Researcher: The target is YfcL protein from Asticcacaulis taihuensis: MIDLDVDAGANAIVQLLEHYKTGQLERGVAAQQLMTFLGEAAQGMDLTADEDKRIEVYVMTLLRWIETDDLNPDEAASDLCDMRELAEANDPEFLDLLDTDAE

The starting antibody Fv, numbered sequentially along each chain: VH: EVQLVESGGGLVQPGGSLRLSCAASGFTIKRLYIHWVRQAPGKGLEWVASIYPYDGSTYYADSVKGRFTISADTSKNTAYLQMNSLRAEDTAVYYCARSLGSRLNNGRSRLSYWGQGTLVTVSS VL: DIQMTQSPSSLSASVGDRVTITCRASQSIGNNLAWYQQKPGKAPKLLIYSASKLRSGVPSRFSGSRSGTDFTLTISSLQPEDFATYYCQQMDYDTGIFTFGQGTKVEIK

The predicted pose of the binder on its target:
């Protein structure tokens, strides 16, 4: 059964990552859009400068996994939506996920 | 505030049925995993079942397959455990817990929030 | 099935002691191991994930490490609030099956 609560933002992220994977979107542009997506969600969390920097590390790690086929666009969009929901809820588990030596 | 609240525990005879509820608040269960973990009196933790409501995937411990059914109603933000053909060894406190949909940093495999538990006693 | 063998099953310690609890997996699980603390009458609480990473808000006296299939939880200087039962746990991503160790009860000496 198709979930009627389909997130238009999740679909846009899948399309962005599909374009990145096929070479239709440059890495810097993809990274900036994803960093904006998470950074805007996290504005209420009072992140430290180091924590803000970790958002960039997380995004770059995710894009590398797309390049290497270790993560497909649907999985990555789900991860990013989870991150957004945590950030919007001011849930400290967001910080755990930013600790991303890509494990 | 993230909360999980179990309900529906009680006393039931062997062979009977009982349905547990796990009501979630402070987050939406649709894209997260919900798990049931039980603990018999004086014993350790035993995983029972998991559901991913987004795609409906379900997982069961061998000890409960064919007897228990996990389900979710995303419109009520609640997960359920239907327990049939209950046995004395099913006596336990039943916890619900959540993990993330994300594989990153083992988000799926770590149980980050737990409810308070509900006691199920199977006794004649 | 992956088995998690936890040792010791109980130990007695004094405030200020260094406490070490071990967990052995029956086969390779990488770093996919979590540690939980449980106090009587309460739900378990996540302390460590990915073998060595502290959950946000967990005191730095807790640490985790891995050597092959052997995993260790260390409390560097035991505090009164640390007397509890500790569990290790893994999940097999191929099957979705979770396995816990049998627990280690840390008691006041």
């Amino acid at each position: 059964m198709i979930d009627l609560d389909v997130d238009a933002g999740a679909n846009a992220i899948v399309q962005l990552l599909e374009h990145y994977k096929t070479g239709q979107l440059e890495r810097g542009v993809a990274a900036q859009q994803l960093m904006t997506f998470l950074g805007e969600a996290a504005q209420g969390m009072d992140l430290t400068a180091d924590e803000d920097k970790r958002i960039e590390v997380y995004v770059m790690t995710l894009l590398r996994w797309i390049e290497t086929d270790d993560l497909n666009p649907d999985e990555a969009a789900s991860d990013l939506c989870d991150m957004r929901e945590l950030a919007e809820a001011n849930d400290p588990e967001f910080l755990d996920l930013l600790d991303t030596d890509a494990e | 505030e993230v909360q999980l609240v179990e309900s529906g525990g009680g006393l039931v005879q062997p062979g009977g049925s009982l349905r547990l509820s796990c009501a979630a608040s402070g987050f939406t269960i649709k894209r997260l995993y919900i798990h049931w973990v039980r603990q018999a009196p004086g014993k350790g933790l035993e995983w029972v079942a998991s559901i991913y409501p987004y795609d409906g995937s379900t997982y069961y411990a061998d000890s409960v397959k064919g007897r228990f059914t996990i389900s979710a109603d995303t419109s009520k933000n609640t997960a359920y455990l239907q327990m049939n053909s209950l046995r004395a060894e099913d006596t336990a406190v039943y916890y619900c817990a959540r993990s993330l949909g994300s594989r990153l940093n083992n988000g799926r495999s770590r149980l980050s929030y737990w409810g308070q538990g509900t006691l199920v006693t199977v006794s004649s | 099935d992956i088995q998690m063998t936890q040792s010791p099953s109980s130990l007695s310690a004094s405030v200020g002691d260094r406490v070490t609890i071990t967990c052995r997996a029956s086969q390779s699980i990488g770093n996919n191991l979590a540690w939980y603390q449980q106090k009587p009458g309460k739900a378990p609480k996540l302390l460590i994930y990915s073998a060595s990473k502290l959950r946000s808000g967990v005191p730095s006296r807790f640490s985790g490490s891995r050597s092959g299939t052997d995993f260790t939880l260390t409390i560097s200087s035991l505090q009164p609030e640390d007397f509890a039962t500790y569990y290790c746990q893994q999940m097999d991503y191929d099957t979705g099956i979770f396995t816990f160790g049998q627990g280690t009860k840390v008691e006041i000496k």

Modeller: All structures and binding effects here are computed, not measured.

Researcher: Verdict on VH L100V/R110K?

Modeller: Predicted beneficial, so this becomes the incumbent. In CDR-H3, V100 keeps the contact with target L97 and adds L86, while K110 extends the salt bridge with E93 to D96. Both suit these greasy and acidic patches, but their contributions are not separated.

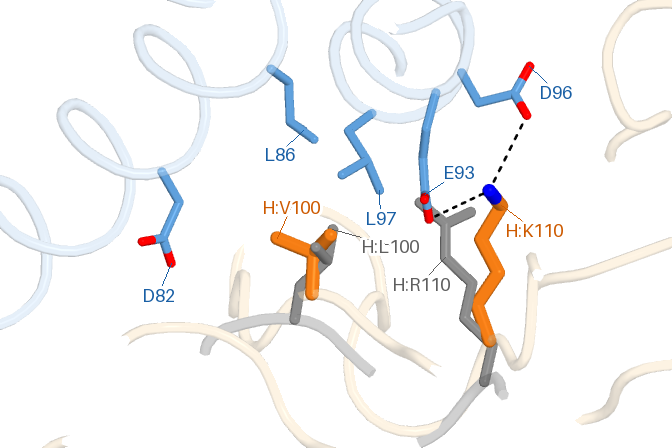
VH L100V/R110K near target L86, E93, D96 and L97, with old side chains gray, new ones orange and the target blue. Each close-up shows one of several predicted models, with close polar atoms joined by dashes; the description keeps to bonds found in a majority of the models.

Researcher: Would one expect VH N105S to bind less well than the incumbent?

Modeller: No, comparable binding is expected, and N105 stays. Serine, also small and polar, preserves the packing against target L97 and the hydrogen bond to its backbone.

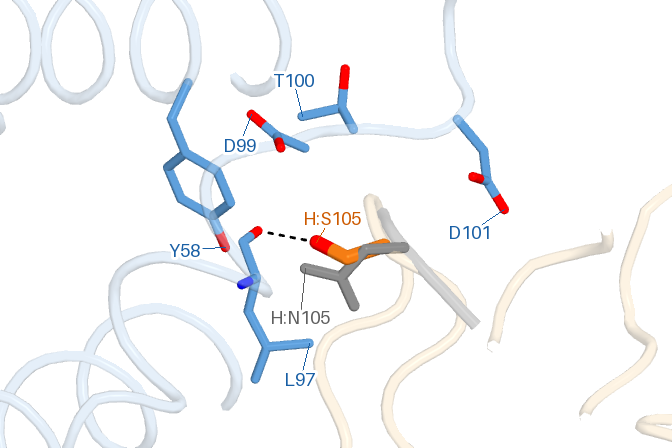
VH N105S near target L97 and D99.

Researcher: What's the binding verdict on VH N105I?

Modeller: Unfavorable: weaker predicted binding. Isoleucine rests against target L97 and T100, but its side chain cannot hydrogen-bond to the L97 backbone, which probably accounts for some of the loss.

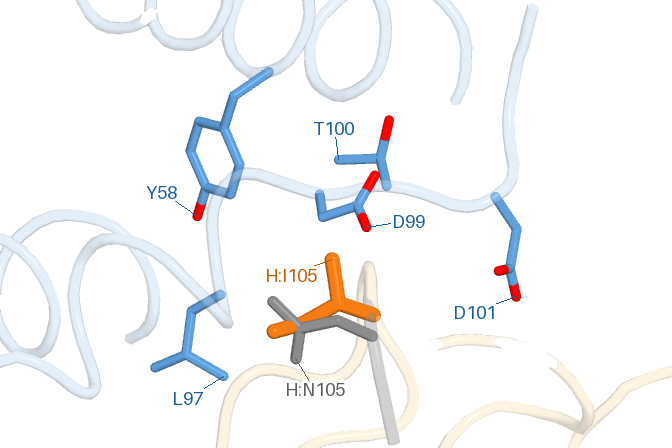
VH N105I near target L97 and T100.

Researcher: Imagine the incumbent with VH R31N/Y113F. How would affinity compare?

Modeller: Lower predicted affinity. In CDR-H1, position 31 trades a salt bridge with target D7 for a hydrogen bond to E85. F113 lacks the hydroxyl that bonded to target D91. Either loss could matter.

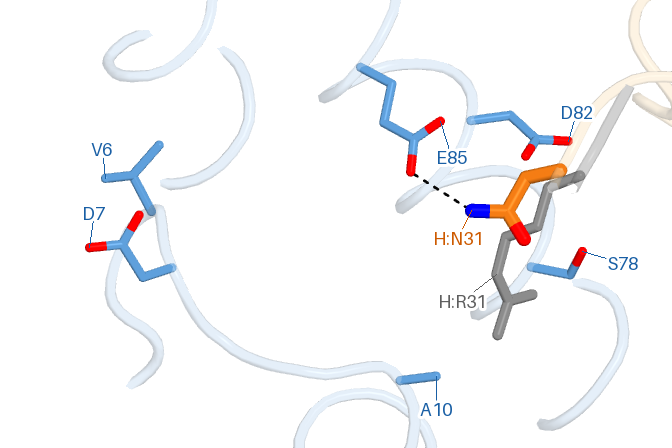
VH R31N near target V6, D7 and E85.

Researcher: Verdict on VH S112N with VL S50G?

Modeller: Predicted strongly detrimental. VH S112 donated a hydrogen bond to target E93, whereas VL S50 only grazed D101. The mutant cannot be placed reliably, so its contacts offer no explanation.

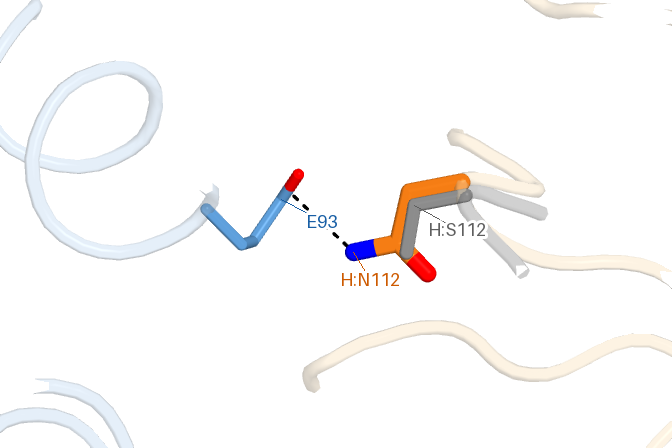
VH S112N near target E93.

Researcher: Would one anticipate weaker binding from VH R103Y?

Modeller: No, better binding is anticipated, and it is carried forward. Tyrosine gives up a salt bridge with target E75 but lies against L71, E75 and D79, and the VH L104 backbone gains a hydrogen bond to D79. A ring seems to suit this surface better than a charge.

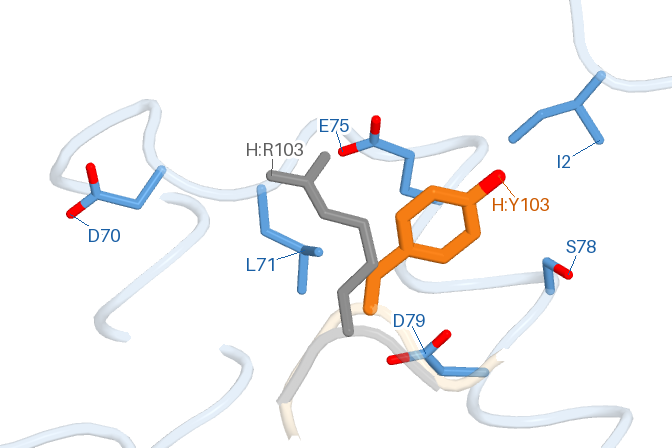
VH R103Y near target L71, E75 and D79.

Researcher: And the binding verdict on VH Y103F/L104G?

Modeller: Indifferent: no real predicted change, so the incumbent stands. F103 shifts from target L71 toward S78, and glycine surrenders leucine's packing against Y58, L62, W65 and T100. Both backbone bonds to D79 survive, and may matter more than that packing.

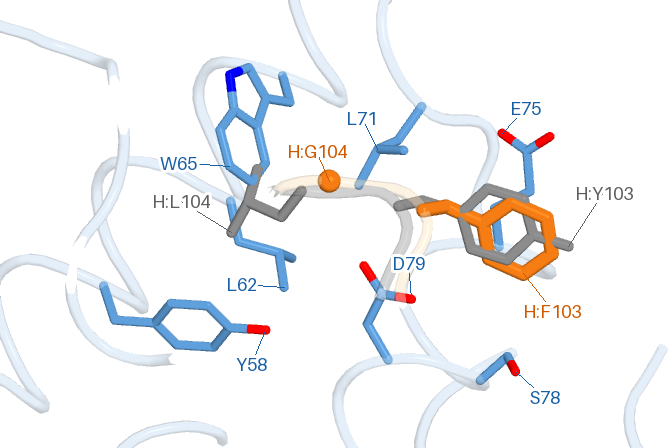
VH Y103F/L104G near target Y58, W65, E75 and D79.

Researcher: Suppose we introduce VH S102E/N105Y. How would affinity compare?

Modeller: Much lower, by prediction. Serine's hydrogen bond to target D79 gives way to a carboxylate close to that aspartate, which is probably repulsive. Y105 meanwhile leaves L97 for Y58, D99 and T100, so the blame may be shared.

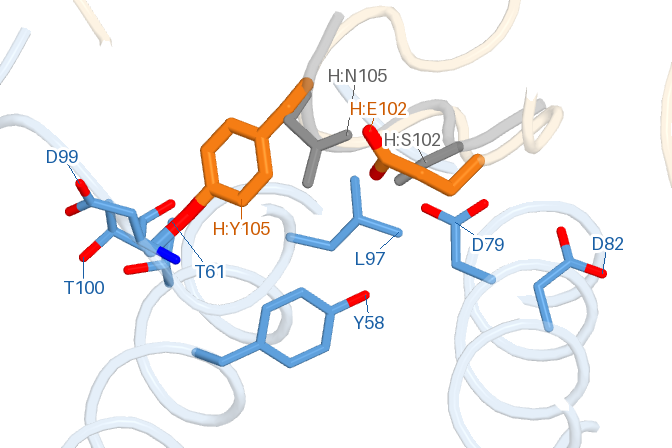
VH S102E/N105Y near target Y58, D79, L97 and T100.

Researcher: Verdict on VH R31N/L104N?

Modeller: Predicted detrimental. In this incumbent, R31 forms salt bridges with target D82 and E85, which asparagine scarcely reaches. N104 loses packing on L62 and T100 but adds hydrogen bonds to Y58 and D79. Both mutants containing R31N fare worse, which casts suspicion on the lost charge without isolating it.

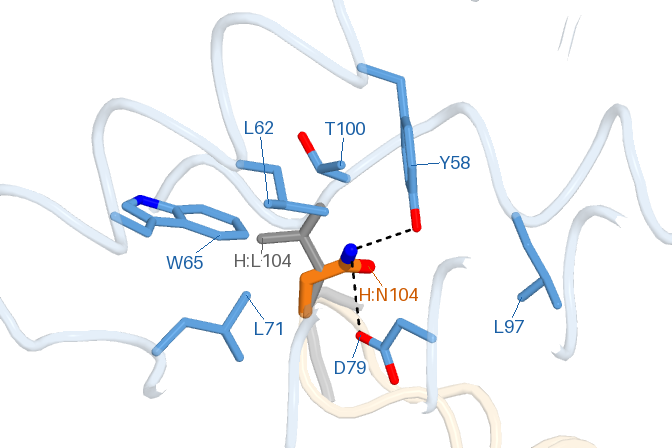
VH L104N near target Y58, W65 and D79.

Researcher: Would one expect VH S102I to weaken binding?

Modeller: No, comparable binding is expected, and the incumbent is unchanged. The hydrogen bond to target D79 is exchanged for packing against D79 and M83, apparently an even trade.

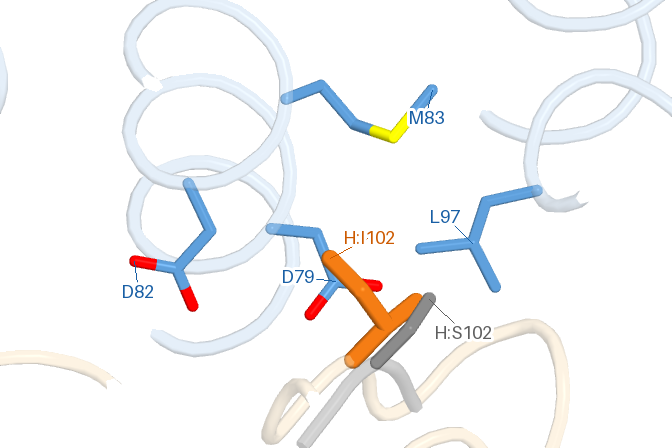
VH S102I near target D79 and M83.

Researcher: What's the binding verdict on VH S112D with VL R55L?

Modeller: Very unfavorable: far weaker predicted binding, with no dependable pose. Aspartate replaces a donor to target E93 with a like charge, and VL R55L removes a positive charge near D96. Both plausibly suit this acidic surface poorly.

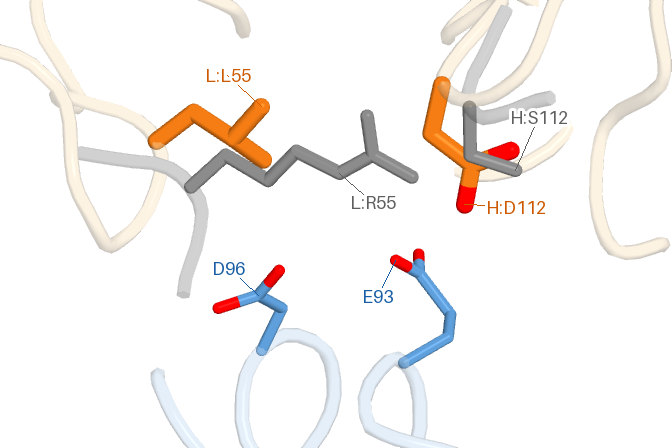
VH S112D and VL R55L near target E93 and D96.

Researcher: Picture the incumbent with VH V100F/Y113F. How does affinity compare?

Modeller: It is predicted to be far lower, and no trustworthy complex emerges. V100 nestled among target D82, L86, E93 and L97, where a ring may be too bulky. VH Y113 made only glancing contact in this incumbent, but its mutation cannot be cleared.

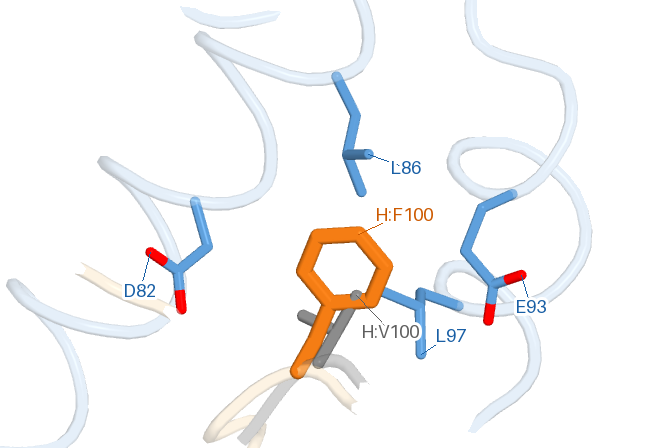
VH V100F near target D82, L86, E93 and L97.

Researcher: Verdict on VH S102Y with VL K53Q?

Modeller: Predicted strongly detrimental. Y102 reaches target Y58 and M83 and bonds to the L97 backbone, while VH N105 loses its own bond there. In CDR-L2, glutamine gives up lysine's salt bridge to D101 and hydrogen bonds to the D99 and T100 backbone. Crowding, lost charge or both could be responsible.

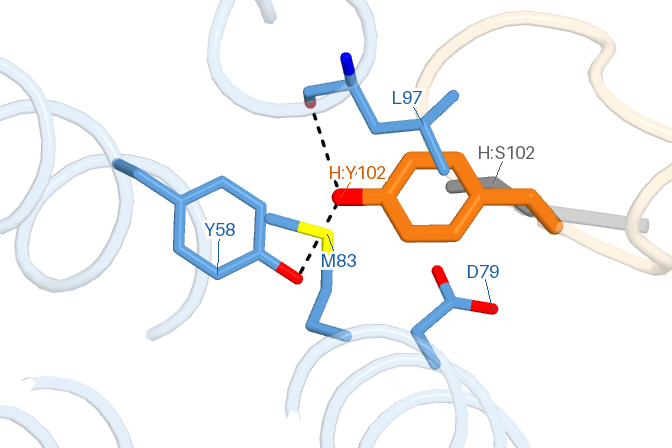
VH S102Y near target Y58, D79, M83 and L97.

Researcher: Would one anticipate weaker binding from VH N105R?

Modeller: Yes, much weaker binding is anticipated. Arginine keeps the bond to the target L97 backbone, yet VH N106 loses its bond to D101, and VL K53 its bonds to D99 and T100. The long side chain probably disturbs this target loop, so hydrogen bonding at 105 is not enough.

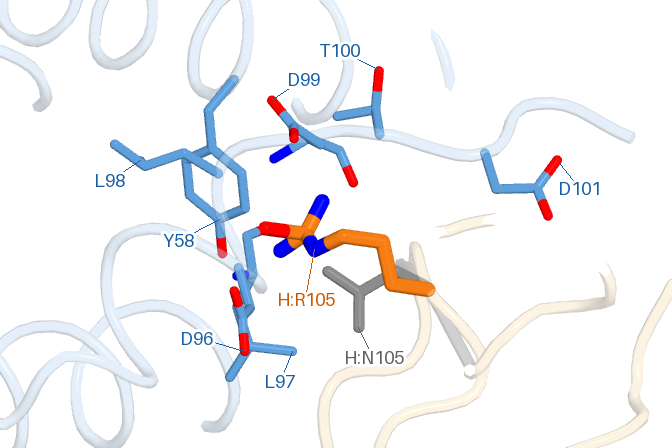
VH N105R near target Y58, L97, D99 and T100.

Researcher: The binding verdict on VL N31D?

Modeller: Indifferent: no real change is predicted, and it is not kept. Neither residue makes lasting contact with the target from this CDR-L1 position, which may be why the added acid is tolerated.

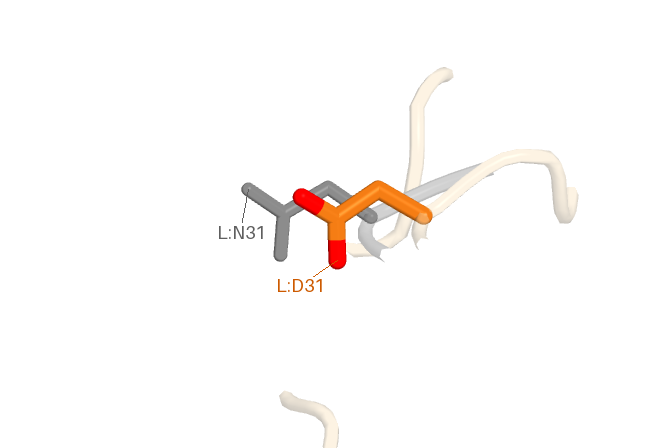
VL N31D, with no target residue close enough to draw.

Researcher: Imagine adding VH P53T/S102I. How would affinity compare?

Modeller: Higher predicted affinity, making this the incumbent. I102 replaces serine's hydrogen bond with packing on target D79, D82, M83 and L97. Position 53, in CDR-H2, has no stable target contact before or after. Since S102I alone was neutral, replacing the proline seems to help indirectly, perhaps by letting the loops settle differently.

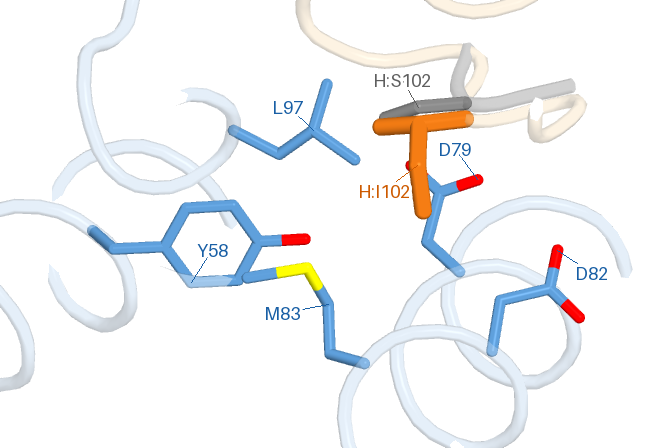
VH S102I near target D79, D82, M83 and L97.

Researcher: Verdict on VL Y49W?

Modeller: Predicted beneficial, and it is retained. This framework position loses a hydrogen bond to the target D96 backbone, but the larger ring covers L97 as well as D96. The extra hydrophobic contact likely outweighs the bond.

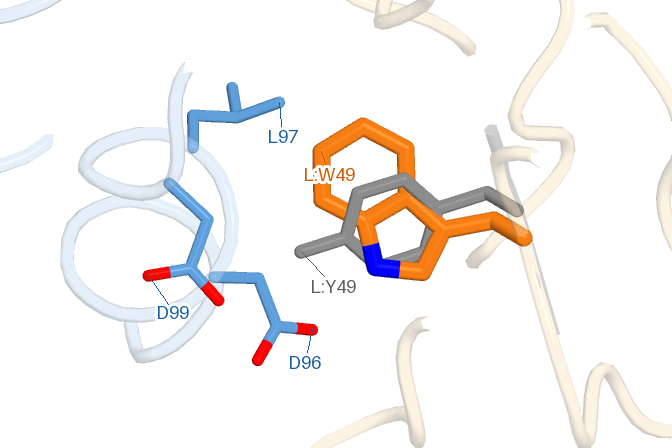
VL Y49W near target D96 and L97.

Researcher: Would one expect VH K110R to bind less well?

Modeller: No, comparable binding is expected, so lysine stays. Arginine also bridges target E93 and D96, suggesting that either cation serves. This hints that L100V drove the earlier gain, though the background has since changed.

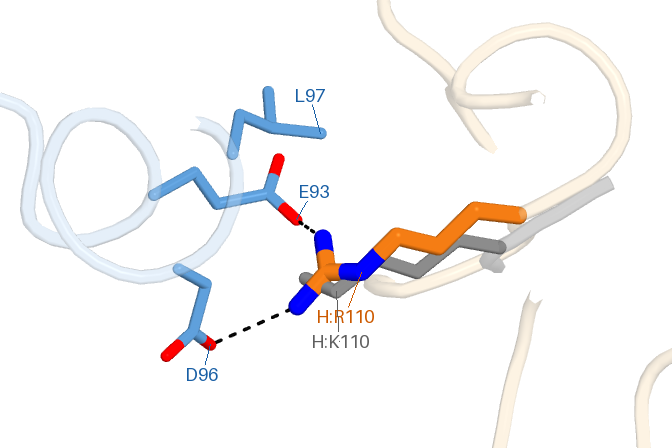
VH K110R near target E93 and D96.

Researcher: Which design is best overall?

Modeller: The one with VH P53T/L100V/S102I/R103Y/R110K and VL Y49W, predicted to bind far better than the start: VH: EVQLVESGGGLVQPGGSLRLSCAASGFTIKRLYIHWVRQAPGKGLEWVASIYTYDGSTYYADSVKGRFTISADTSKNTAYLQMNSLRAEDTAVYYCARSVGIYLNNGRSKLSYWGQGTLVTVSS VL: DIQMTQSPSSLSASVGDRVTITCRASQSIGNNLAWYQQKPGKAPKLLIWSASKLRSGVPSRFSGSRSGTDFTLTISSLQPEDFATYYCQQMDYDTGIFTFGQGTKVEIK

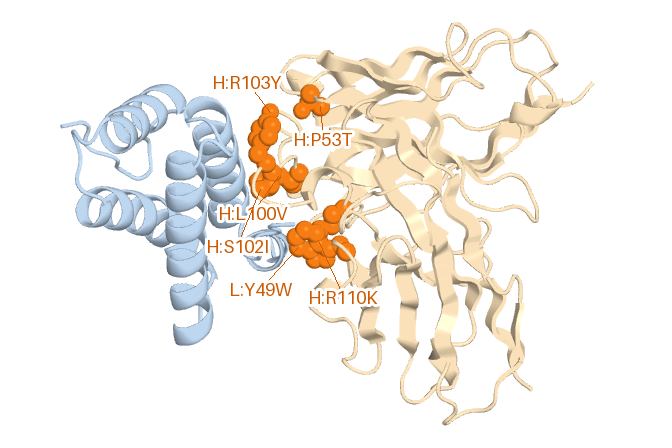
The final complex, with the target pale blue, the binder pale orange and changed side chains as orange spheres.

Researcher: What does this target want from a binder?

Modeller: The predictions favor hydrophobic packing bordered by cations and hydrogen-bond donors. Around target M83, L86 and L97, that means valine at VH 100, isoleucine at VH 102 when paired with VH T53, and tryptophan at VL 49. An aromatic ring suits VH 103, whose backbone, like that of VH 104, bonds to target D79. VH 105 needs a small polar side chain for the L97 backbone.

They also favor keeping the partners of the target's acids: VH R31 for D82, lysine or arginine at VH 110 for E93 and D96, VH S112 for E93, and VL K53 beside D99 and D101. Avoid bulky or nonpolar residues at VH 105. On evidence from paired mutations only, be wary of rings at VH 100 or 102, acids at VH 102 or 112, and removing positive charges that face the target.